Side-chain choices in a minibinder against an EAL domain-containing protein

The surface covered by the binder consisted of an exposed β-strand edge, a neighbouring hydrophobic patch and a glycine-rich loop, with charged residues around the margin. It belonged to an EAL domain-containing protein from Planctomycetota, and the sequence used may represent only one domain.

Target sequence: MDTKVVLDELMELLEKNGVKIRKDSLGGGGSGLCKLKEGYFFFWDIDSNSYENALNCARAVKEIVDIETIYLRPEVREFIENH

The 94-residue starting minibinder: NEVPYIRQIEIDLDKRTVTIDFSGRSSFKFIEELSEELDKVEKIELINAKEITIDLSGYINEEASEEEIEELLIEKGYRIAAKAVKILMKLKKQ

Computed backbone of the complex, before any changes:
């Protein structure tokens, strides 16, 4: 499984659901969801590997998106459900 | 459970605070170490074992526009959350 591809698809899913992506150097392990009264950002930590970013992005997807109502490639759905 | 991560942060623009919700467990040593890394924060409020609130007013320039304040709060708040997670990781290994 190519975690870079999974990450890209997860971030696209967040964007389709109104979440803005922000890239930042956060020292590793800093990716995650940021809530403002006007909406959400997902921080992509450029110091983290793609697996760590994908893991945290999958957690954010579970918070934002009702994955039961949409089609997801099996590899992506499995990634979300196993984390 | 095993590796701490940021579940969510919430920025309150009116109060100039960041609230950090993370998967780890806070402790007195965690709060002490985080406080030592923050130079313009007078206190860190422990909401519960997994949630803290930090007043960021000390980082704000009185001359800053509302847009500049918002961006500073987002960036600084998230950088602090990333530091907190790294401290939690360090303490868990001990």
């Amino acid at each position: 499984m190519d975690t870079k591809v999974v990450l890209d698809e997860l971030m696209e899913l967040l964007e389709k659901n109104g979440v803005k992506i922000r890239k930042d150097s956060l020292g590793g392990g800093g990716s995650g969801l940021c809530k403002l009264k006007e909406g959400y950002f997902f921080f992509w930590d450029i110091d983290s590997n793609s697996y760590e970013n994908a893991l945290n992005c999958a957690r954010a997807v579970k918070e934002i998106v009702d994955i039961e109502t949409i089609y997801l490639r099996p590899e992506v759905r499995e990634f979300i459900e196993n984390h | 459970n095993e590796v701490p991560y940021i579940r969510q942060i919430e920025i309150d623009l009116d109060k100039r605070t960041v609230t950090i919700d993370f998967s780890g467990r806070s402790s007195f040593k965690f709060i002490e170490e985080l406080s030592e890394e923050l130079d313009k924060v007078e206190k860190i409020e422990l909401i519960n074992a997994k949630e803290i609130t930090i007043d960021l007013s000390g980082y704000i320039n009185e001359e800053a526009s509302e847009e500049e304040i918002e961006e500073l709060l987002i960036e600084k708040g998230y950088r602090i959350a990333a530091k907190a997670v790294k401290i939690l990781m360090k303490l868990k290994k001990q």

Every structure and every effect on binding came from computational prediction, and none was measured.

In the starting model, the binder's first strand paired with the target's strand edge, Ile9 and Ile11 making backbone hydrogen bonds along target Leu33 to Lys35. The binder's second helix laid Ile74 and Tyr78 against the hydrophobic patch, while its Glu71 and Arg79 formed salt bridges with target Arg22 and Asp24, respectively. Each mutant of the binder was made from, and compared with, the best design so far, called the incumbent.

With p.Ile74Glu, in the second helix, predicted affinity decreased. The isoleucine had rested against target Leu36 and Phe43, whereas the mutant could not be placed with confidence. Burying a carboxylate among these nonpolar groups was probably too costly.

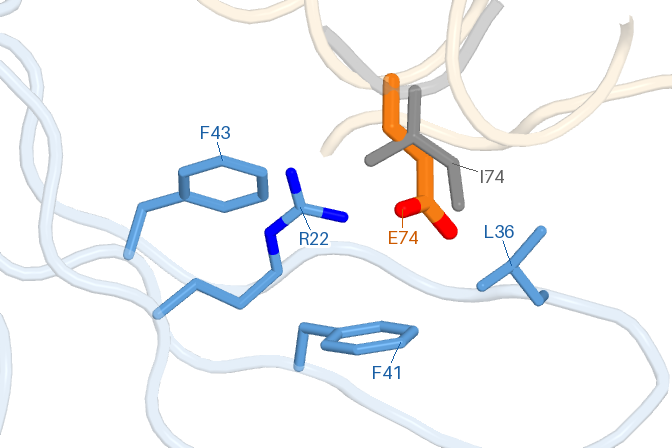
The p.Ile74Glu mutant overlaid on the incumbent's pose, with the old side chain gray, the new one orange, and target Arg22, Leu36, Phe41 and Phe43 blue. In every panel, a dashed line is a polar contact in that particular model; the description keeps to bonds found in a majority of the models.

One helical turn along, p.Tyr78Pro brought a large predicted gain and became the incumbent. Proline kept the tyrosine's contacts with target Leu26 and Phe43 but gave up those with Gly32 and Cys34. Meanwhile, binder Ile11 reached target Cys34, and binder Leu13 and Glu70 reached target Leu36. Proline usually strains a helix, but here its compact ring may have let the surrounding interface settle closer.

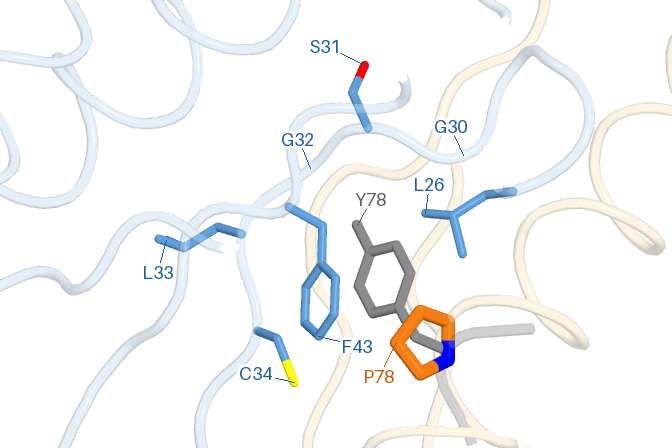
The p.Tyr78Pro site with target Leu26, Gly32, Cys34 and Phe43.

The charge reversal p.Arg79Glu came out far behind in the prediction. Arginine had paired with target Asp24 and leaned on Leu26, and with glutamate no reliable pose emerged. Repulsion between the two acids was a likely cause.

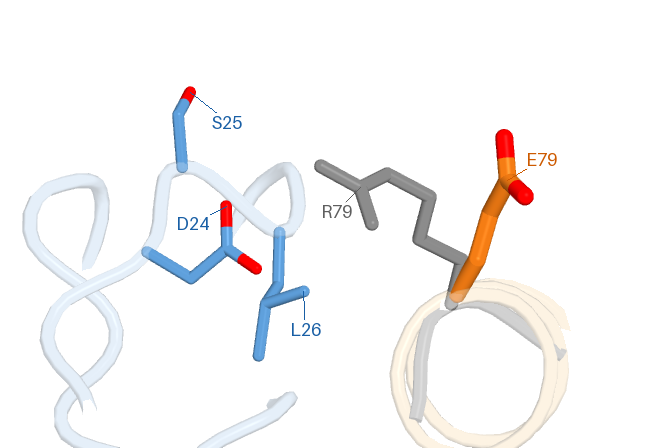
The p.Arg79Glu mutant superimposed on the incumbent's pose, beside target Asp24, Ser25 and Leu26.

Predicted affinity decreased sharply with p.Pro78Lys. Proline had sat against target Leu26 and Phe43, while the mutant's placement was uncertain. A long, charged side chain presumably suited this nonpolar spot poorly.

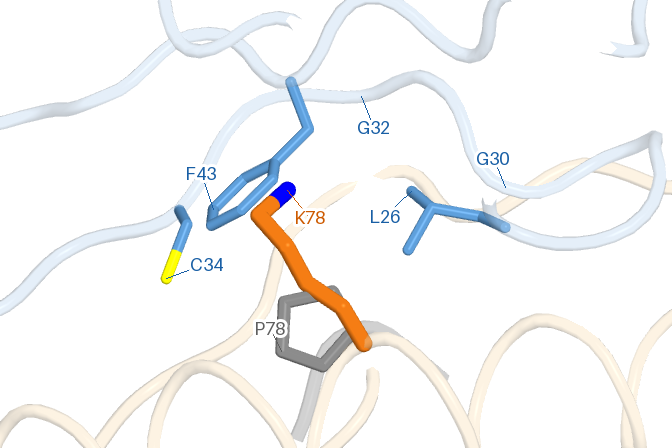
The p.Pro78Lys mutant laid onto the incumbent's pose, near target Leu26, Cys34 and Phe43.

In the first strand, p.Arg7Gly caused a large predicted loss. Arginine had only grazed target Leu33, and glycine made no lasting contact. Farther away, binder Leu13 lost target Leu36 and Lys37, and binder Glu70 lost a salt bridge to that lysine. Glycine favors strands poorly and may have loosened the binding edge.

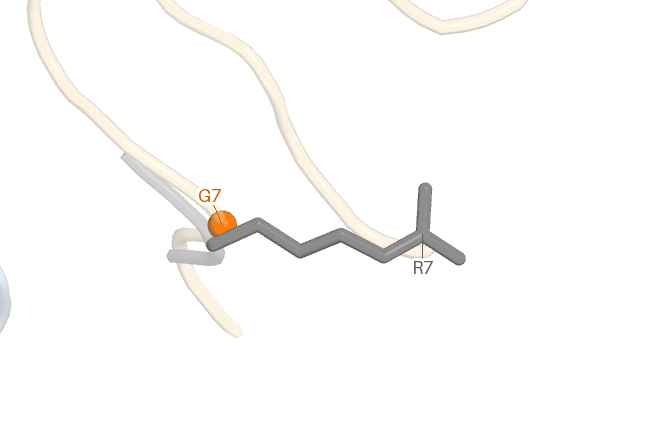
The p.Arg7Gly site, with no target residue near enough to draw.

The modelled interface improved with the loop mutation p.Ser26Val, which was carried forward. Neither side chain touched the target consistently. Binder Gln8 gained contact with target Leu33, while binder Ile6, Glu70 and Ile74 lost contact with target Gly30, Leu36 and Phe41, respectively. These shifts did not explain the gain.

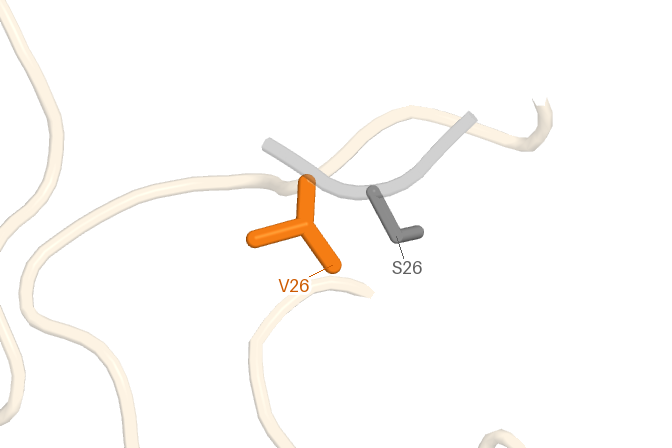
A close view of p.Ser26Val, too far from the target for any of its residues to appear.

Back in the second helix, p.Arg79Asp lowered predicted affinity steeply. Arginine had supplied the salt bridge to target Asp24, a hydrogen bond to the Ser25 backbone and contact with Leu26. Like glutamate, aspartate yielded no trustworthy pose, suggesting that an acid of either length was unwelcome.

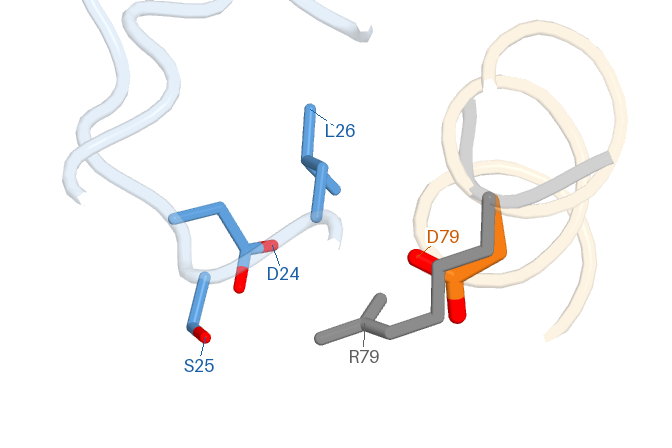
The p.Arg79Asp mutant overlaid on the incumbent's pose, with target Asp24, Ser25 and Leu26.

The p.Pro78Trp mutant came out behind in the prediction. Tryptophan kept target Leu26 and spread along Gly30 to Cys34, but left Phe43. Binder Ile11 and Leu13 lost the contacts gained with proline, and binder Arg79 lost its salt bridge. As with tyrosine, a bulky ring seemed to make contacts at its neighbours' expense.

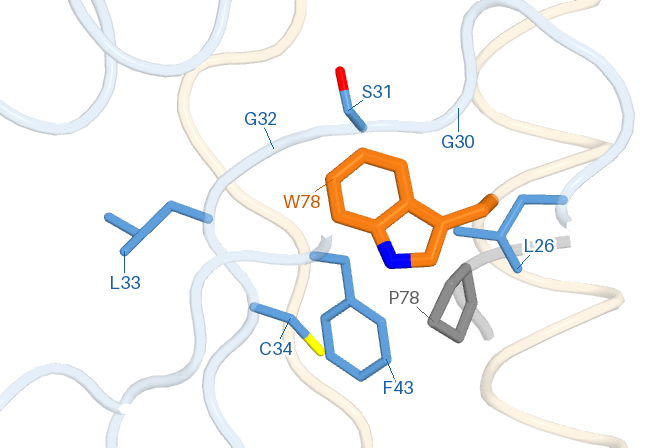
The p.Pro78Trp site with target Leu26, Gly30 to Cys34, and Phe43.

Predicted affinity was essentially unchanged by p.Asp14Asn, and the incumbent stayed. Neither residue at this loop position engaged the target steadily, so the charge apparently mattered little.

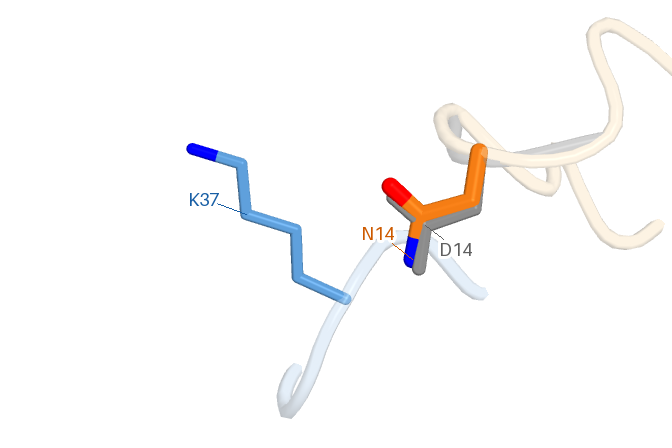
The p.Asp14Asn site and target Lys37.

In the first strand, p.Ile9Phe finished about level in the prediction and was not kept. The backbone hydrogen bonds to target Leu33 and Lys35 persisted, and packing extended from Cys34 to include Leu33 and Phe43. Either hydrophobic side chain appeared sufficient to support the pairing.

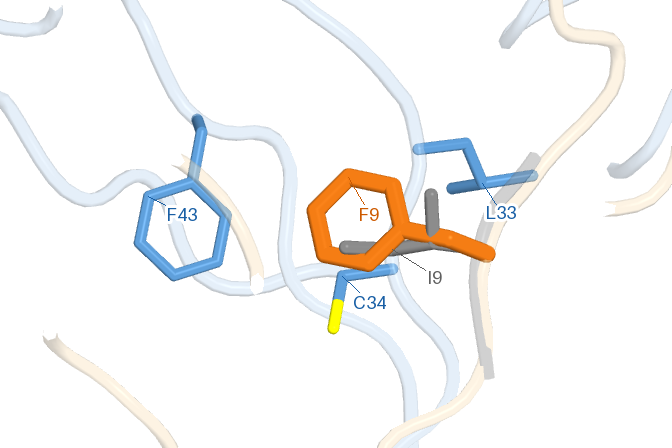
The p.Ile9Phe site beside target Leu33, Cys34 and Phe43.

Next door, p.Gln8Ser produced a predicted loss. Both side chains lay against target Leu33, so the contacts offered no clear explanation, although the shorter serine may have covered it less well.

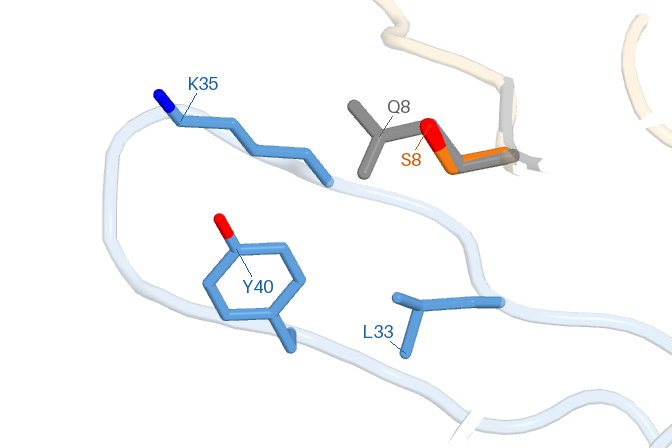
The p.Gln8Ser site with target Leu33, Lys35 and Tyr40.

The modelled interface deteriorated severely with p.Ile11Asp. Isoleucine had nestled against target Cys34 and Leu36 while its backbone bonded to Lys35, and the mutant had no dependable placement. Aspartate, charged and a poor strand former, probably undermined both roles.

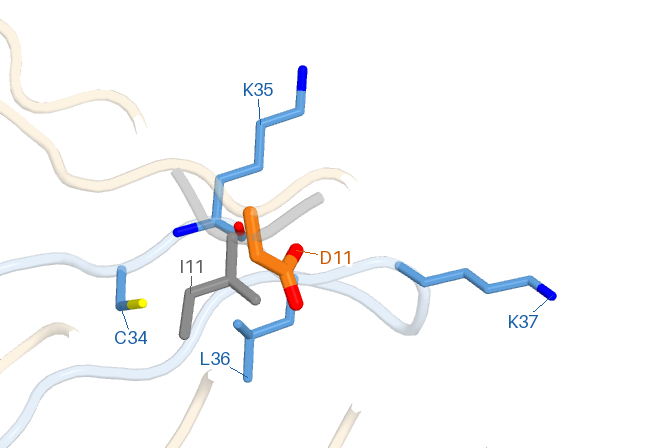
The p.Ile11Asp mutant superimposed on the incumbent's pose, alongside target Cys34 to Lys37.

With p.Gln8Leu, predicted affinity held steady, and glutamine was retained. Leucine kept target Leu33 and added Cys34 and Tyr40, while binder Glu70 regained target Leu36. Again, broader contact did not translate into a predicted advantage.

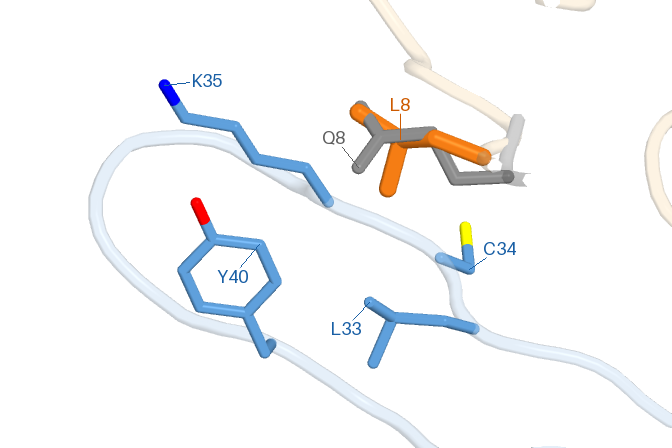
The p.Gln8Leu site with target Leu33, Cys34, Lys35 and Tyr40.

At the same position, p.Gln8Glu fell behind in the prediction. Where glutamine had rested on target Leu33, glutamate only brushed Leu33, Lys35 and Tyr40. Together, the substitutions suggested a preference for an uncharged side chain larger than serine.

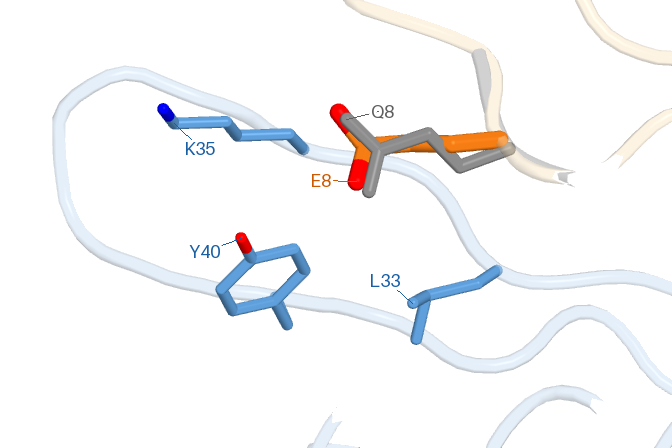
The p.Gln8Glu site near target Leu33, Lys35 and Tyr40.

A predicted loss followed p.Glu70Leu in the second helix. Glutamate had made glancing contact with target Leu36, and leucine merely skimmed Leu36 and Glu38. Binder Leu13 also came away from target Leu36, so the added hydrophobicity seemed to disturb existing packing without replacing it.

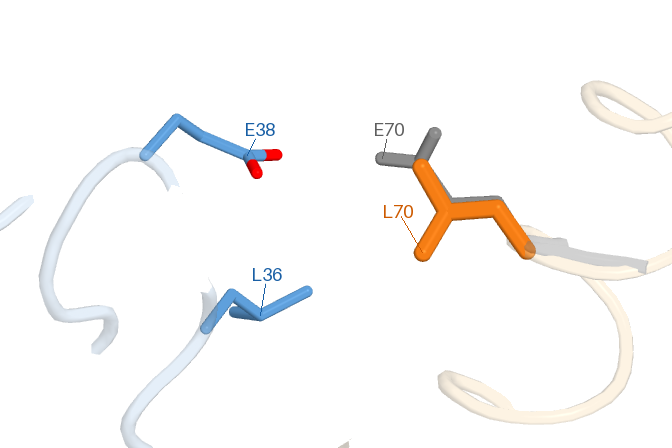
The p.Glu70Leu site with target Leu36 and Glu38.

Near the end of that helix, p.Met89Lys increased predicted affinity and was carried forward. Methionine had no stable partner, whereas lysine formed a salt bridge with target Glu52, the likely source of the gain. Packing also shifted: binder Ile9 gained target Phe43, and binder Ile74 and Pro78 moved onto target Phe41, releasing Phe43 and Leu26, respectively.

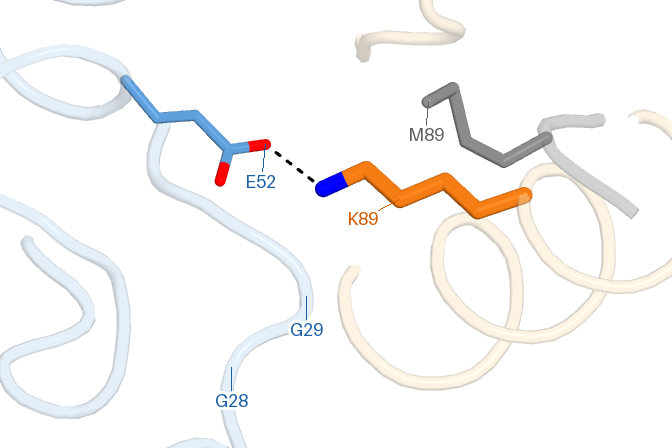
The p.Met89Lys site with target Gly28, Gly29 and Glu52.

In the first strand, p.Glu10Gly came out far behind in the prediction. Glutamate had lain along target Lys35, which glycine scarcely reached, and binder Lys86 lost contact with target Gly28. As at binder position 7, added flexibility may have unsettled the strand.

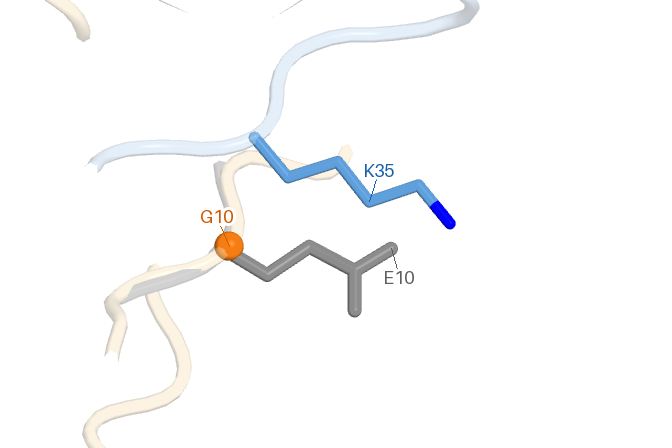
The p.Glu10Gly site and target Lys35.

The best design combined p.Tyr78Pro, p.Ser26Val and p.Met89Lys. It came out far ahead of the start in the prediction, with a confidently modelled interface.

Final sequence: NEVPYIRQIEIDLDKRTVTIDFSGRVSFKFIEELSEELDKVEKIELINAKEITIDLSGYINEEASEEEIEELLIEKGPRIAAKAVKILKKLKKQ

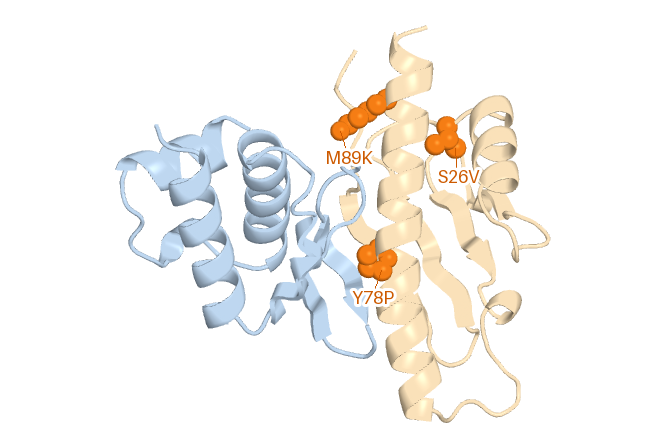
The final complex, with the target pale blue, the binder pale orange and the side chains that differ from the start as orange spheres.

The predictions favored a binder that paired a strand with target Leu33 to Lys35 and covered the adjacent patch with a helix. Hydrophobic residues at binder positions 9, 11, 13 and 74 carried the packing, and compact proline was preferred at 78 over aromatics or lysine. At the margin, the favored design set binder Glu70, Glu71, Arg79 and Lys89 against the opposite charges of target Lys37, Arg22, Asp24 and Glu52, respectively. In the binder, glutamine or leucine suited position 8, and valine was preferred at 26 for unclear reasons. The predictions argued against glycine at strand positions 7 and 10, serine at 8, leucine at 70, and acids at 8, 11, 74 and 79.